# Nanobody edits against an archaeal glutamate 5-kinase

Target, glutamate 5-kinase: MTSNPKKTREELSGAKRIVVKIGTNCLTDENSKLDEKSIEKLADDLANLKENEKEVILVSSGAIGAGVGRLSLQKMPDNMESLQAASTVGQGALMRRYSENFEEYGLHVAQILLTQEDLTDPSRFQNFKNTIRILFKWGVIPIVNENDAVAVEEIRMGDNDPLSAFTASGAGADLLIMLTDVDGLHTGDPKKEKSAKPIRTVEKVTPGIEKLTEKTSGSDFGGMYTKVQAAKIATGEGIPVVVADAREVNVLKKILSGEEIGTLFLAQK

Starting nanobody (numbered sequentially, not by an antibody scheme): QLQLVESGGGLVQAGGSMRLSCAASRNIEFYVEGWHRQAPGKQRELVAKILYDFTRYADSVKGRFTISRDNTKNTVYLQMNSLKVEDTAVYYCAAWRLSEGETYWGQGTQVTVSS

The predicted pose of the binder on its target:
């Protein structure tokens, strides 16, 4: 019914409960170590949402990089067991950085670590929902990540894109925002095709939309595939999704003001 | 709402194989889907489940049973190999959606493994 993209974007301002996902590439420097300035920017953006009486959940990554930095490892580990171990050390360091930044605003954070089993068991999922409800009552910001210590390869969520969609569903979010290093989905790879144009609205994730993410092997669009799959999950649960560039100044504020940045995936009814 | 219909059960000799099917009334891509079983006098127990691309099995069936799904047919399968008399039970298909607290169940299909 609404074919007006501006009116559709303007309706995002009504979202009260928002899940924000941030990927490793947005939190690490060129050496794959944690970038303190990026964390500060994220915390500032989220604190602004809290000041405007929004309920926010952060789905974070970057624990491997934080672990590498804290342990002063000479190079990134190249096996899964070492990466999992580094991630567990880094999770504590990452949470400390978030806590310090949010404390400047008088805000508290909570750590939530999930596995696939927690999300596939109705009673555990209900416990997660109850925990989120109470944290929101207390005004605490939940920060969600995979529980790497016990997450084995065959049940591991991977890059947290699916985790963010499941978190949004379980938390009863009105909006999922996925921050990445590109300004949403494009008609082709903008680095290789000057005719590539941003797609501002996706009414439904179709096989055609999915194929746009598969156009070039080795392109930045490989990461876009998992984001489109997460959007398919969340919109199937009735939750709209915006995929946008984390580097955009005031990105969360702009999205919630209705600016046409990134790609908006419409909720399915 | 979501309706689940199991098929494929019946009588099979120990050591044999059987495939159960669970047809859903609509798209199940976003559901946690699973198979449970209830032997006489026992509580219902999880056999296998699938979420997204991940699977998990009860220890008693690992290596013998395989869960899979075909989203184009809205159908979940349970391939049961090397069947034992202990596998005799009513098998139920179950699905639930993350945004809902309700689990949807099929009516069950009897699997009987004879020695």
């Amino acid at each position: 019914m609404t074919s007006n993209p501006k009116k559709t974007r303007e309706e995002l301002s009504g979202a009260k409960r928002i899940v924000v996902k941030i990927g490793t590439n947005c939190l690490t420097d060129e050496n794959s170590k944690l970038d303190e300035k990026s964390i500060e920017k994220l915390a500032d953006d989220l604190a602004n949402l809290k000041e405007n009486e929004k309920e926010v959940i952060l789905v974070s990554s970057g624990a491997i990089g934080a672990g590498v930095g804290r342990l002063s490892l000479q190079k990134m580990p190249d096996n899964m067991e070492s990466l999992q171990a580094a991630s567990t050390v880094g999770q504590g360091a990452l949470m400390r950085r978030y806590s310090e930044n949010f404390e400047e605003y008088g805000l508290h954070v909570a750590q939530i670590l999930l596995t696939q089993e927690d999300l596939t068991d109705p009673s555990r999922f209900q416990n997660f929902k109850n925990t989120i409800r109470i944290l929101f009552k207390w005004g605490v910001i939940p920060i969600v990540n995979e529980n790497d210590a016990v997450a084995v390869e065959e049940i591991r969520m991977g890059d947290n894109d699916p985790l963010s969609a499941f978190t949004a569903s379980g938390a009863g979010a009105d909006l999922l925002i996925m921050l990445t290093d590109v300004d949403g989905l494009h008609t082709g790879d903008p680095k290789k095709e000057k005719s590539a144009k941003p797609i501002r609205t996706v009414e439904k994730v179709t096989p055609g939309i999915e194929k746009l993410t598969e156009k070039t092997s080795g392109s930045d669009f490989g990461g876009m595939y998992t984001k489109v799959q997460a959007a398919k999950i969340a919109t199937g649960e009735g939750i709209p999704v915006v995929v946008a560039d984390a580097r955009e100044v005031n990105v969360l504020k702009k999205i919630l003001s209705g600016e046409e940045i990134g790609t908006l995936f419409l909720a399915q009814k | 709402q979501l309706q689940l219909v199991e098929s494929g059960g019946g009588l099979v000799q120990a050591g044999g194989s059987m495939r159960l099917s669970c047809a859903a009334s609509r798209n199940i891509e976003f559901y946690v889907e699973g198979w449970h079983r209830q032997a006489p006098g026992k509580q219902r127990e999880l056999v296998a489940k699938i979420l997204y691309d991940f699977t998990r099995y009860a220890d008693s069936v690992k290596g013998r049973f395989t869960i899979s799904r075909d989203n184009t047919k809205n159908t979940v399968y349970l391939q049961m190999n090397s069947l034992k008399v202990e596998d005799t039970a009513v098998y139920y298909c179950a699905a639930w959606r993350l945004s809902e607290g309700e689990t949807y169940w099929g009516q069950g299909t009897q699997v009987t493994v004879s020695s």

All structures and binding effects here come from computation, not from measurement.

## The CDR2 side of the interface

Q: The binder's Arg56 lies against the target's Glu117 and forms a salt bridge with it. What does R56A do?

A: The edit is predicted to be tolerated, and the starting nanobody remains the best design so far. Ala56 only grazes Glu117, and the binder's Ser99 loses its backbone hydrogen bond to the target's Glu237. The salt bridge may be worth little because pairing charges means stripping water from both.

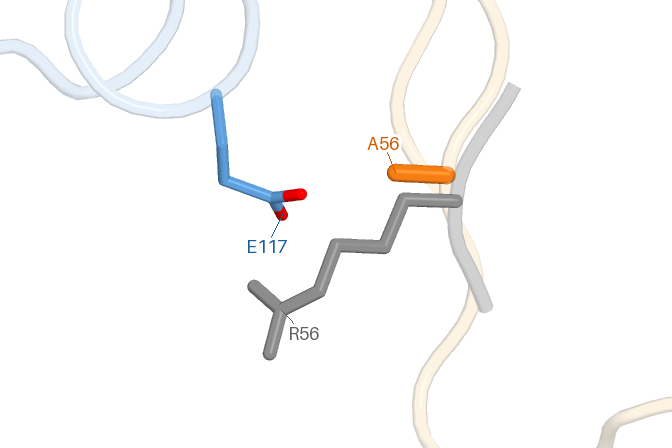
R56A beside the target's Glu117, with the old side chain in gray, the new one in orange and the target in blue. Throughout, dashed lines are the polar contacts of just the one model drawn; a bond that most other predictions lack is treated as absent in the text.

Q: Phe54 of the binder rests on the target's Gln116 and Met157. How does a candidate with F54S fare?

A: Computed binding is about unchanged, and the edit is not kept. Ser54 makes only faint contact with the target's Gln116 and Arg156, which suggests that the ring is dispensable in the starting design.

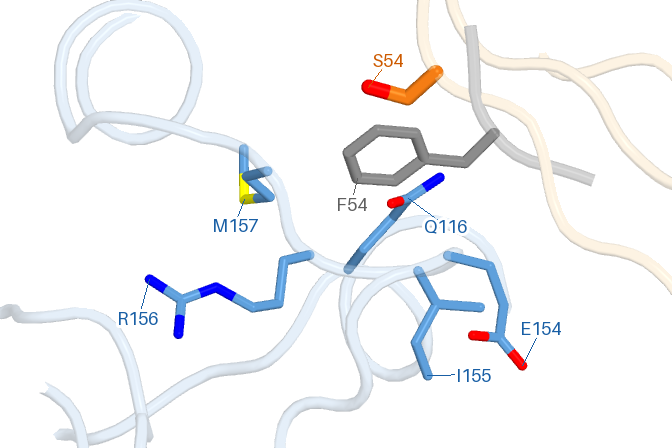
F54S with the target's Gln116, Arg156 and Met157.

Q: The binder's Tyr52 leans on the target's Ile233. What follows from Y52H?

A: This swap is predicted to be harmless, but it is not carried forward. His52 still meets Ile233, so a smaller ring seems able to do the same job here.

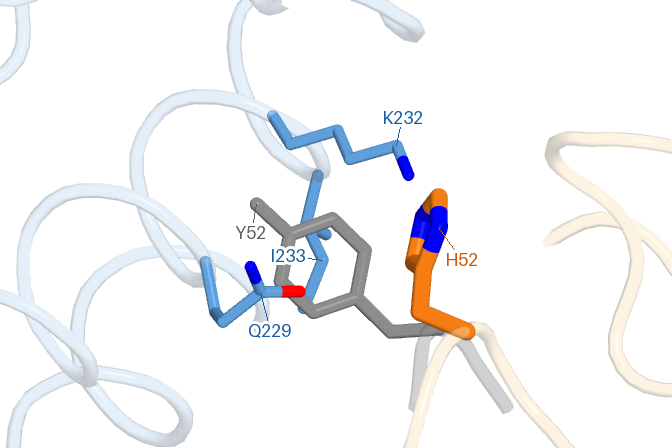
Y52H near the target's Gln229, Lys232 and Ile233, with the old binder laid onto the new pose.

## CDR1, CDR3 and the surface around the target's Glu237

Q: In CDR3, the binder's Ser99 hydrogen-bonds through its backbone to the target's Ser169 and Glu237, and through its side chain to Glu237. What is the effect of S99R?

A: Computed binding holds steady, and serine stays. Arg99 preserves the backbone bonds, adds a hydrogen bond to the backbone of Glu237, and lies along the target's Glu237 and Ile239. The cost of ordering a long, flexible side chain may cancel what these contacts offer.

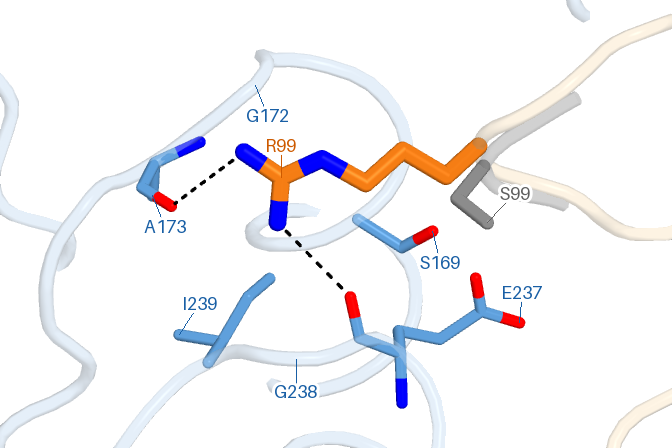
S99R with the target's Ser169, Glu237 and Ile239.

Q: Phe30, in the binder's CDR1, covers the target's Lys232, Ile233 and Gly236. What happens with F30S?

A: Computed binding goes up, and this candidate becomes the best design so far. Ser30 sits against the target's Glu237 and hydrogen-bonds to it. Elsewhere, the binder's Tyr52 gains contact with the target's Phe166, while its Ser99 loses the backbone bond to Glu237. A small polar residue probably suits this charged patch better than a bulky ring, and it may let neighbouring residues settle differently.

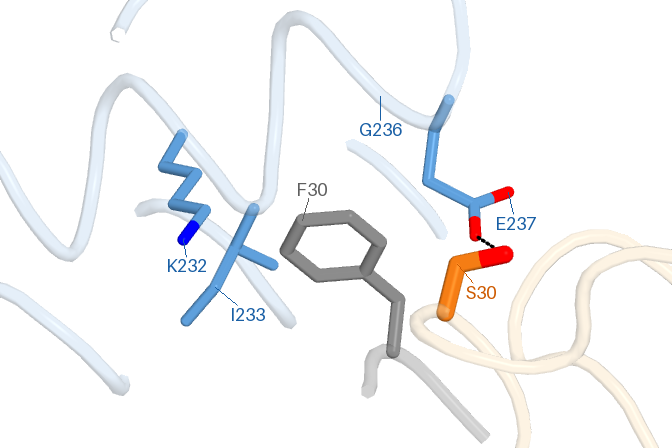
F30S with the target's Lys232, Ile233, Gly236 and Glu237.

Q: The binder's Glu33, also in CDR1, has no lasting contact with the target. Does E33M matter?

A: It is predicted to be tolerated, without enough change to be kept. Met33 likewise makes no stable contact. A salt bridge appears between the binder's Lys62 and the target's Glu154, with no evident benefit.

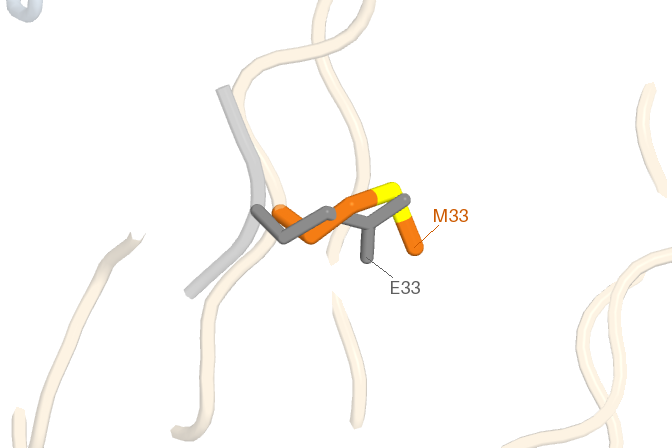
E33M, with no target residue close enough to be drawn.

Q: Glu100, in the binder's CDR3, only brushes the target's Lys129. How does E100Y fare?

A: The edit is predicted to be damaging and is dropped. This candidate cannot be placed reliably on the target, so its contacts offer no explanation. One possibility is that a large ring fits poorly at this point in the loop.

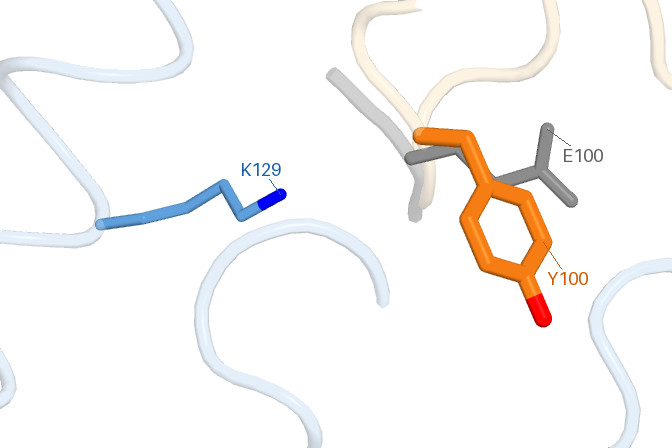
E100Y with the target's Lys129.

Q: The binder's Ser99 now has a backbone hydrogen bond to the target's Ser169 and a side-chain one to Glu237. What does S99D do?

A: Computed binding goes down sharply, so serine is retained. No trustworthy bound arrangement emerges, but the likely cause is a negative charge placed beside the acidic Glu237. That reading fits the earlier tolerance of arginine, which is much larger but positive.

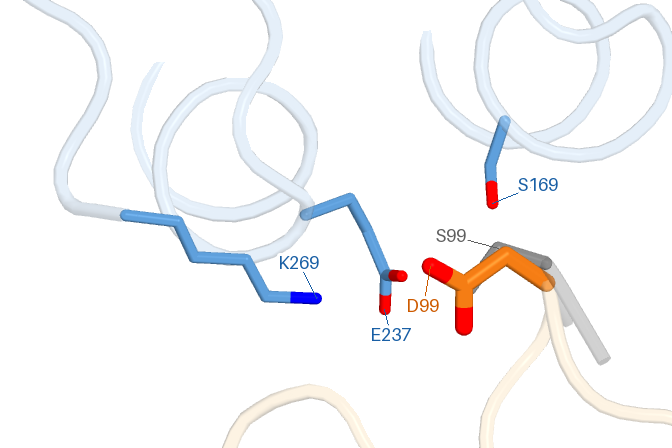
S99D with the target's Ser169, Glu237 and Lys269.

Q: The binder's Ser30 touches and hydrogen-bonds to the target's Glu237. What comes of S30N?

A: The change is predicted to be harmless, and the best design so far keeps Ser30. Asn30 bonds instead to the backbone of the target's Gly236, and the binder's Lys62 again pairs with the target's Glu154. A bond from this position to Glu237 therefore seems replaceable.

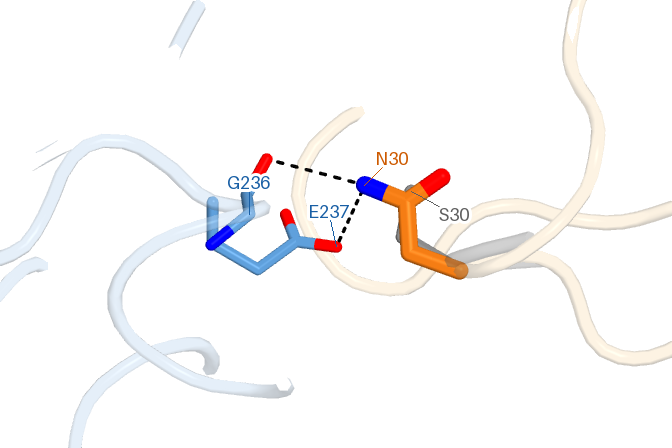
S30N with the target's Gly236 and Glu237.

## Around the target's Phe125 and Phe166

Q: Leu98, in the binder's CDR3, nestles against the target's Phe125 and Phe166. What is the result of L98I?

A: This edit is predicted to be harmful and is discarded. Ile98 touches the same rings, so the contacts alone do not explain the loss. Isoleucine branches closer to the backbone, which may spoil the fit or strain the loop despite its similar hydrophobicity.

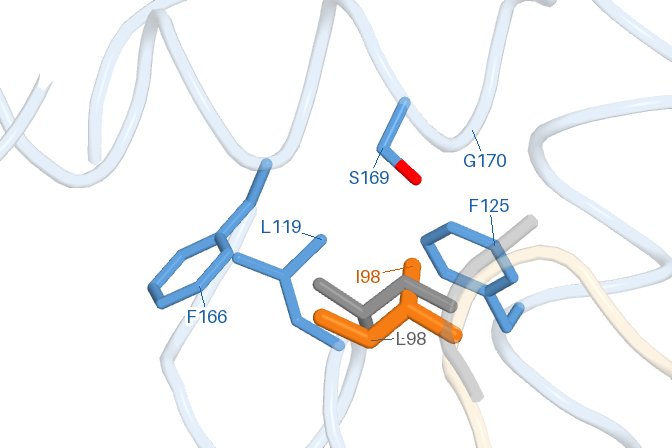
L98I among the target's Leu119, Phe125 and Phe166.

Q: In the best design so far, the binder's Phe54 rests on the target's Gln116. How does F54Q fare?

A: Computed binding goes down, and phenylalanine stays. The modelled complex is too uncertain to assign contacts to Gln54. Since serine is tolerated in the starting design, loss of the ring is an incomplete explanation. Glutamine itself may fit badly, or the ring may matter more once F30S is present.

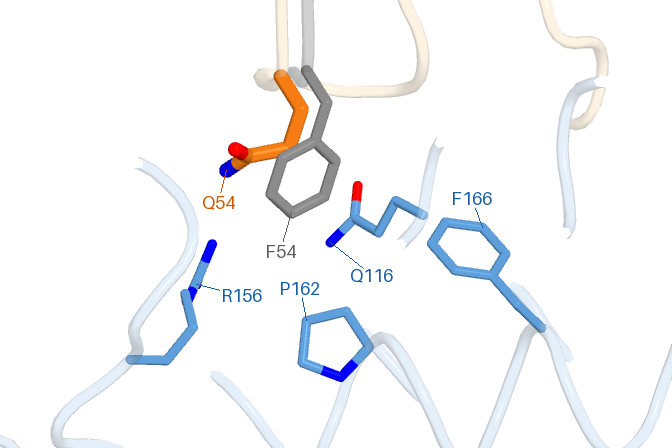
F54Q with the target's Gln116, Arg156, Pro162 and Phe166.

Q: The binder's Tyr52 now spans the target's Phe166 and Ile233. What does Y52L do?

A: Leucine here is predicted to be damaging, so tyrosine remains. Leu52 keeps Ile233 and meets the target's Gln229, but loses Phe166. Together with the earlier tolerance of histidine, this suggests that a flat aromatic ring suits the site better than a branched aliphatic chain.

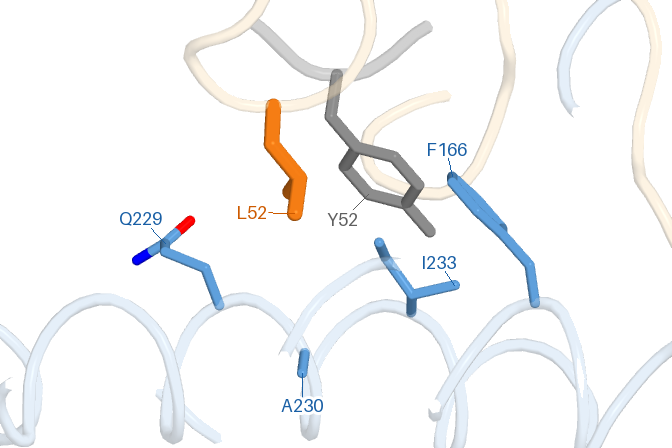
Y52L with the target's Phe166, Gln229 and Ile233.

## Beside the target's Glu237, Glu117 and Lys129

Q: The hydroxyl of the binder's Ser30 hydrogen-bonds to the target's Glu237. What happens with S30T?

A: Computed binding stays about level, and the edit is not adopted. Thr30 keeps that bond and touches the target's Gly236. Serine, asparagine and threonine all fare alike, so the earlier gain probably comes from trading phenylalanine for a compact polar residue in general.

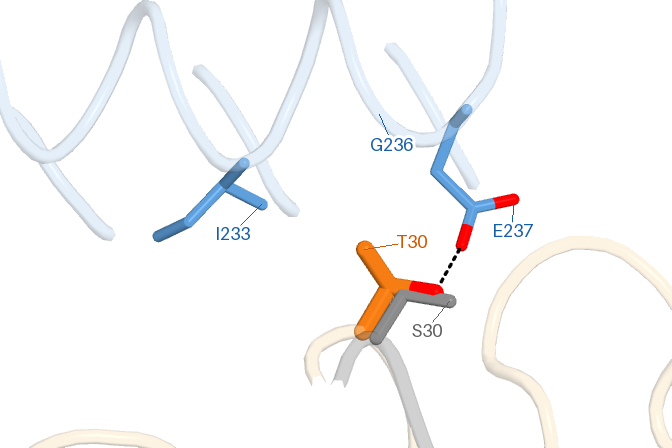
S30T with the target's Ile233, Gly236 and Glu237.

Q: The binder's Arg56 still forms its salt bridge with the target's Glu117. What does R56A do in a design that carries F30S?

A: This time it is predicted to be advantageous, and it joins F30S in the best design so far. Ala56 has no persistent target contact, and the binder's Trp96 loses its contact with the target's Leu119. These losses do not explain the gain. Perhaps F30S shifts the binder so that the long arginine costs more than it returns. The effect of an edit can depend on the rest of the sequence.

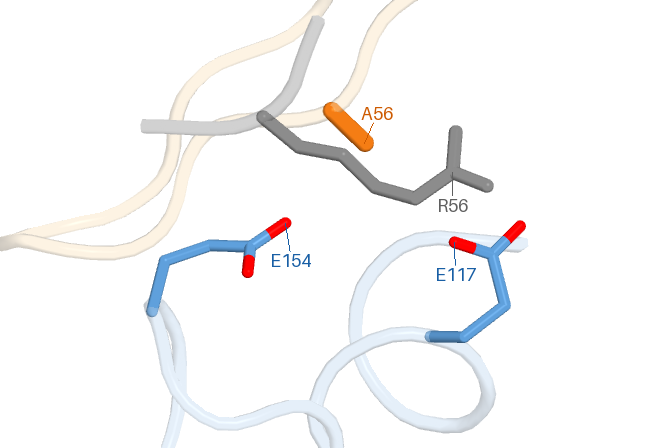
R56A with the target's Glu117 and Glu154.

Q: The binder's Glu100 remains in glancing contact with the target's Lys129. What is the effect of E100T?

A: Computed binding goes up by a large margin, and the edit is kept. Thr100 also just skims Lys129, while the binder's Glu29 gains close contact with the target's Lys232. These small changes hardly account for so large an effect. Removing the charge is unlikely to be the whole reason, because tyrosine also removes it and is predicted to be harmful, albeit before R56A. A short, branched side chain may support the shape of CDR3 better.

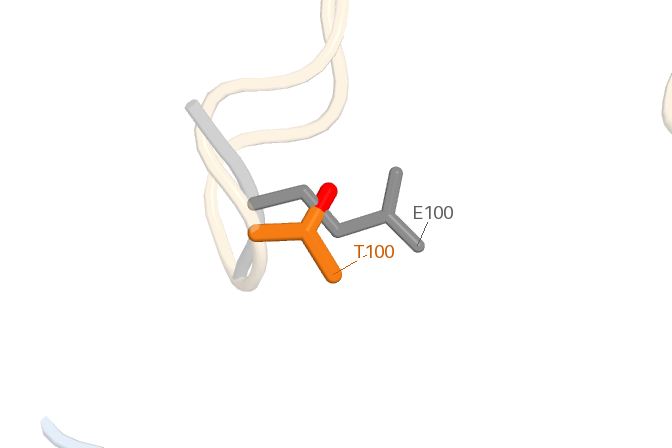
E100T, with no target residue near enough to be drawn.

## The whole interface

The best design overall carries F30S, R56A and E100T, and its predicted binding is far better than that of the starting nanobody.

Final sequence: QLQLVESGGGLVQAGGSMRLSCAASRNIESYVEGWHRQAPGKQRELVAKILYDFTAYADSVKGRFTISRDNTKNTVYLQMNSLKVEDTAVYYCAAWRLSTGETYWGQGTQVTVSS

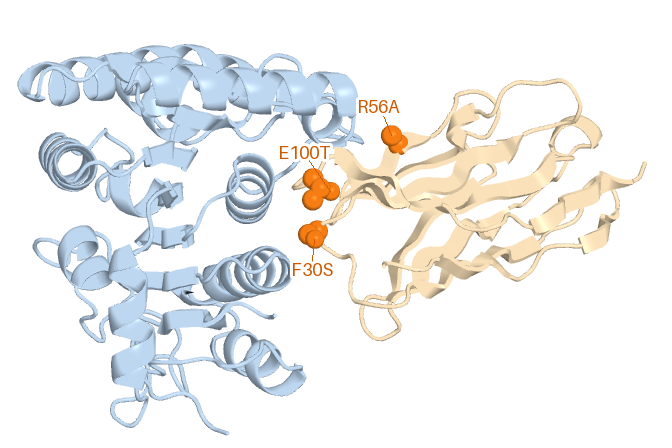
The final complex, with the target in pale blue, the binder in pale orange and the side chains changed by F30S, R56A and E100T as orange spheres.

The predictions favor a hydrophobic centre laid across the target's helices. The binder's Leu98 meets the target's Phe125 and Phe166, and its Tyr52 meets Pro162, Phe166, Gln229 and Ile233. Leucine is preferred to isoleucine at 98, and an aromatic ring to leucine at 52. The binder's Phe54, against the target's Gln116 and Thr120, is preferred to glutamine. The binder's Val32, Leu51 and Trp96 also gather around Thr120, although no candidate tests them.

Polar contacts surround this centre. The target's Glu237 takes hydrogen bonds from the binder's Ser30 and Ser99 and a salt bridge from its Arg97, while the target's Lys129 bonds to the CDR3 backbone. The binder's Glu29 and Lys49, untested like Arg97, pair with the target's Lys232 and Glu117 respectively.

On the binder, the predictions favor a compact polar residue at 30, serine or arginine at 99, threonine at 100, and alanine over arginine at 56 once Ser30 is in place. They argue against a bulky ring at 30 or 100, and most strongly against aspartate at 99, next to the target's Glu237.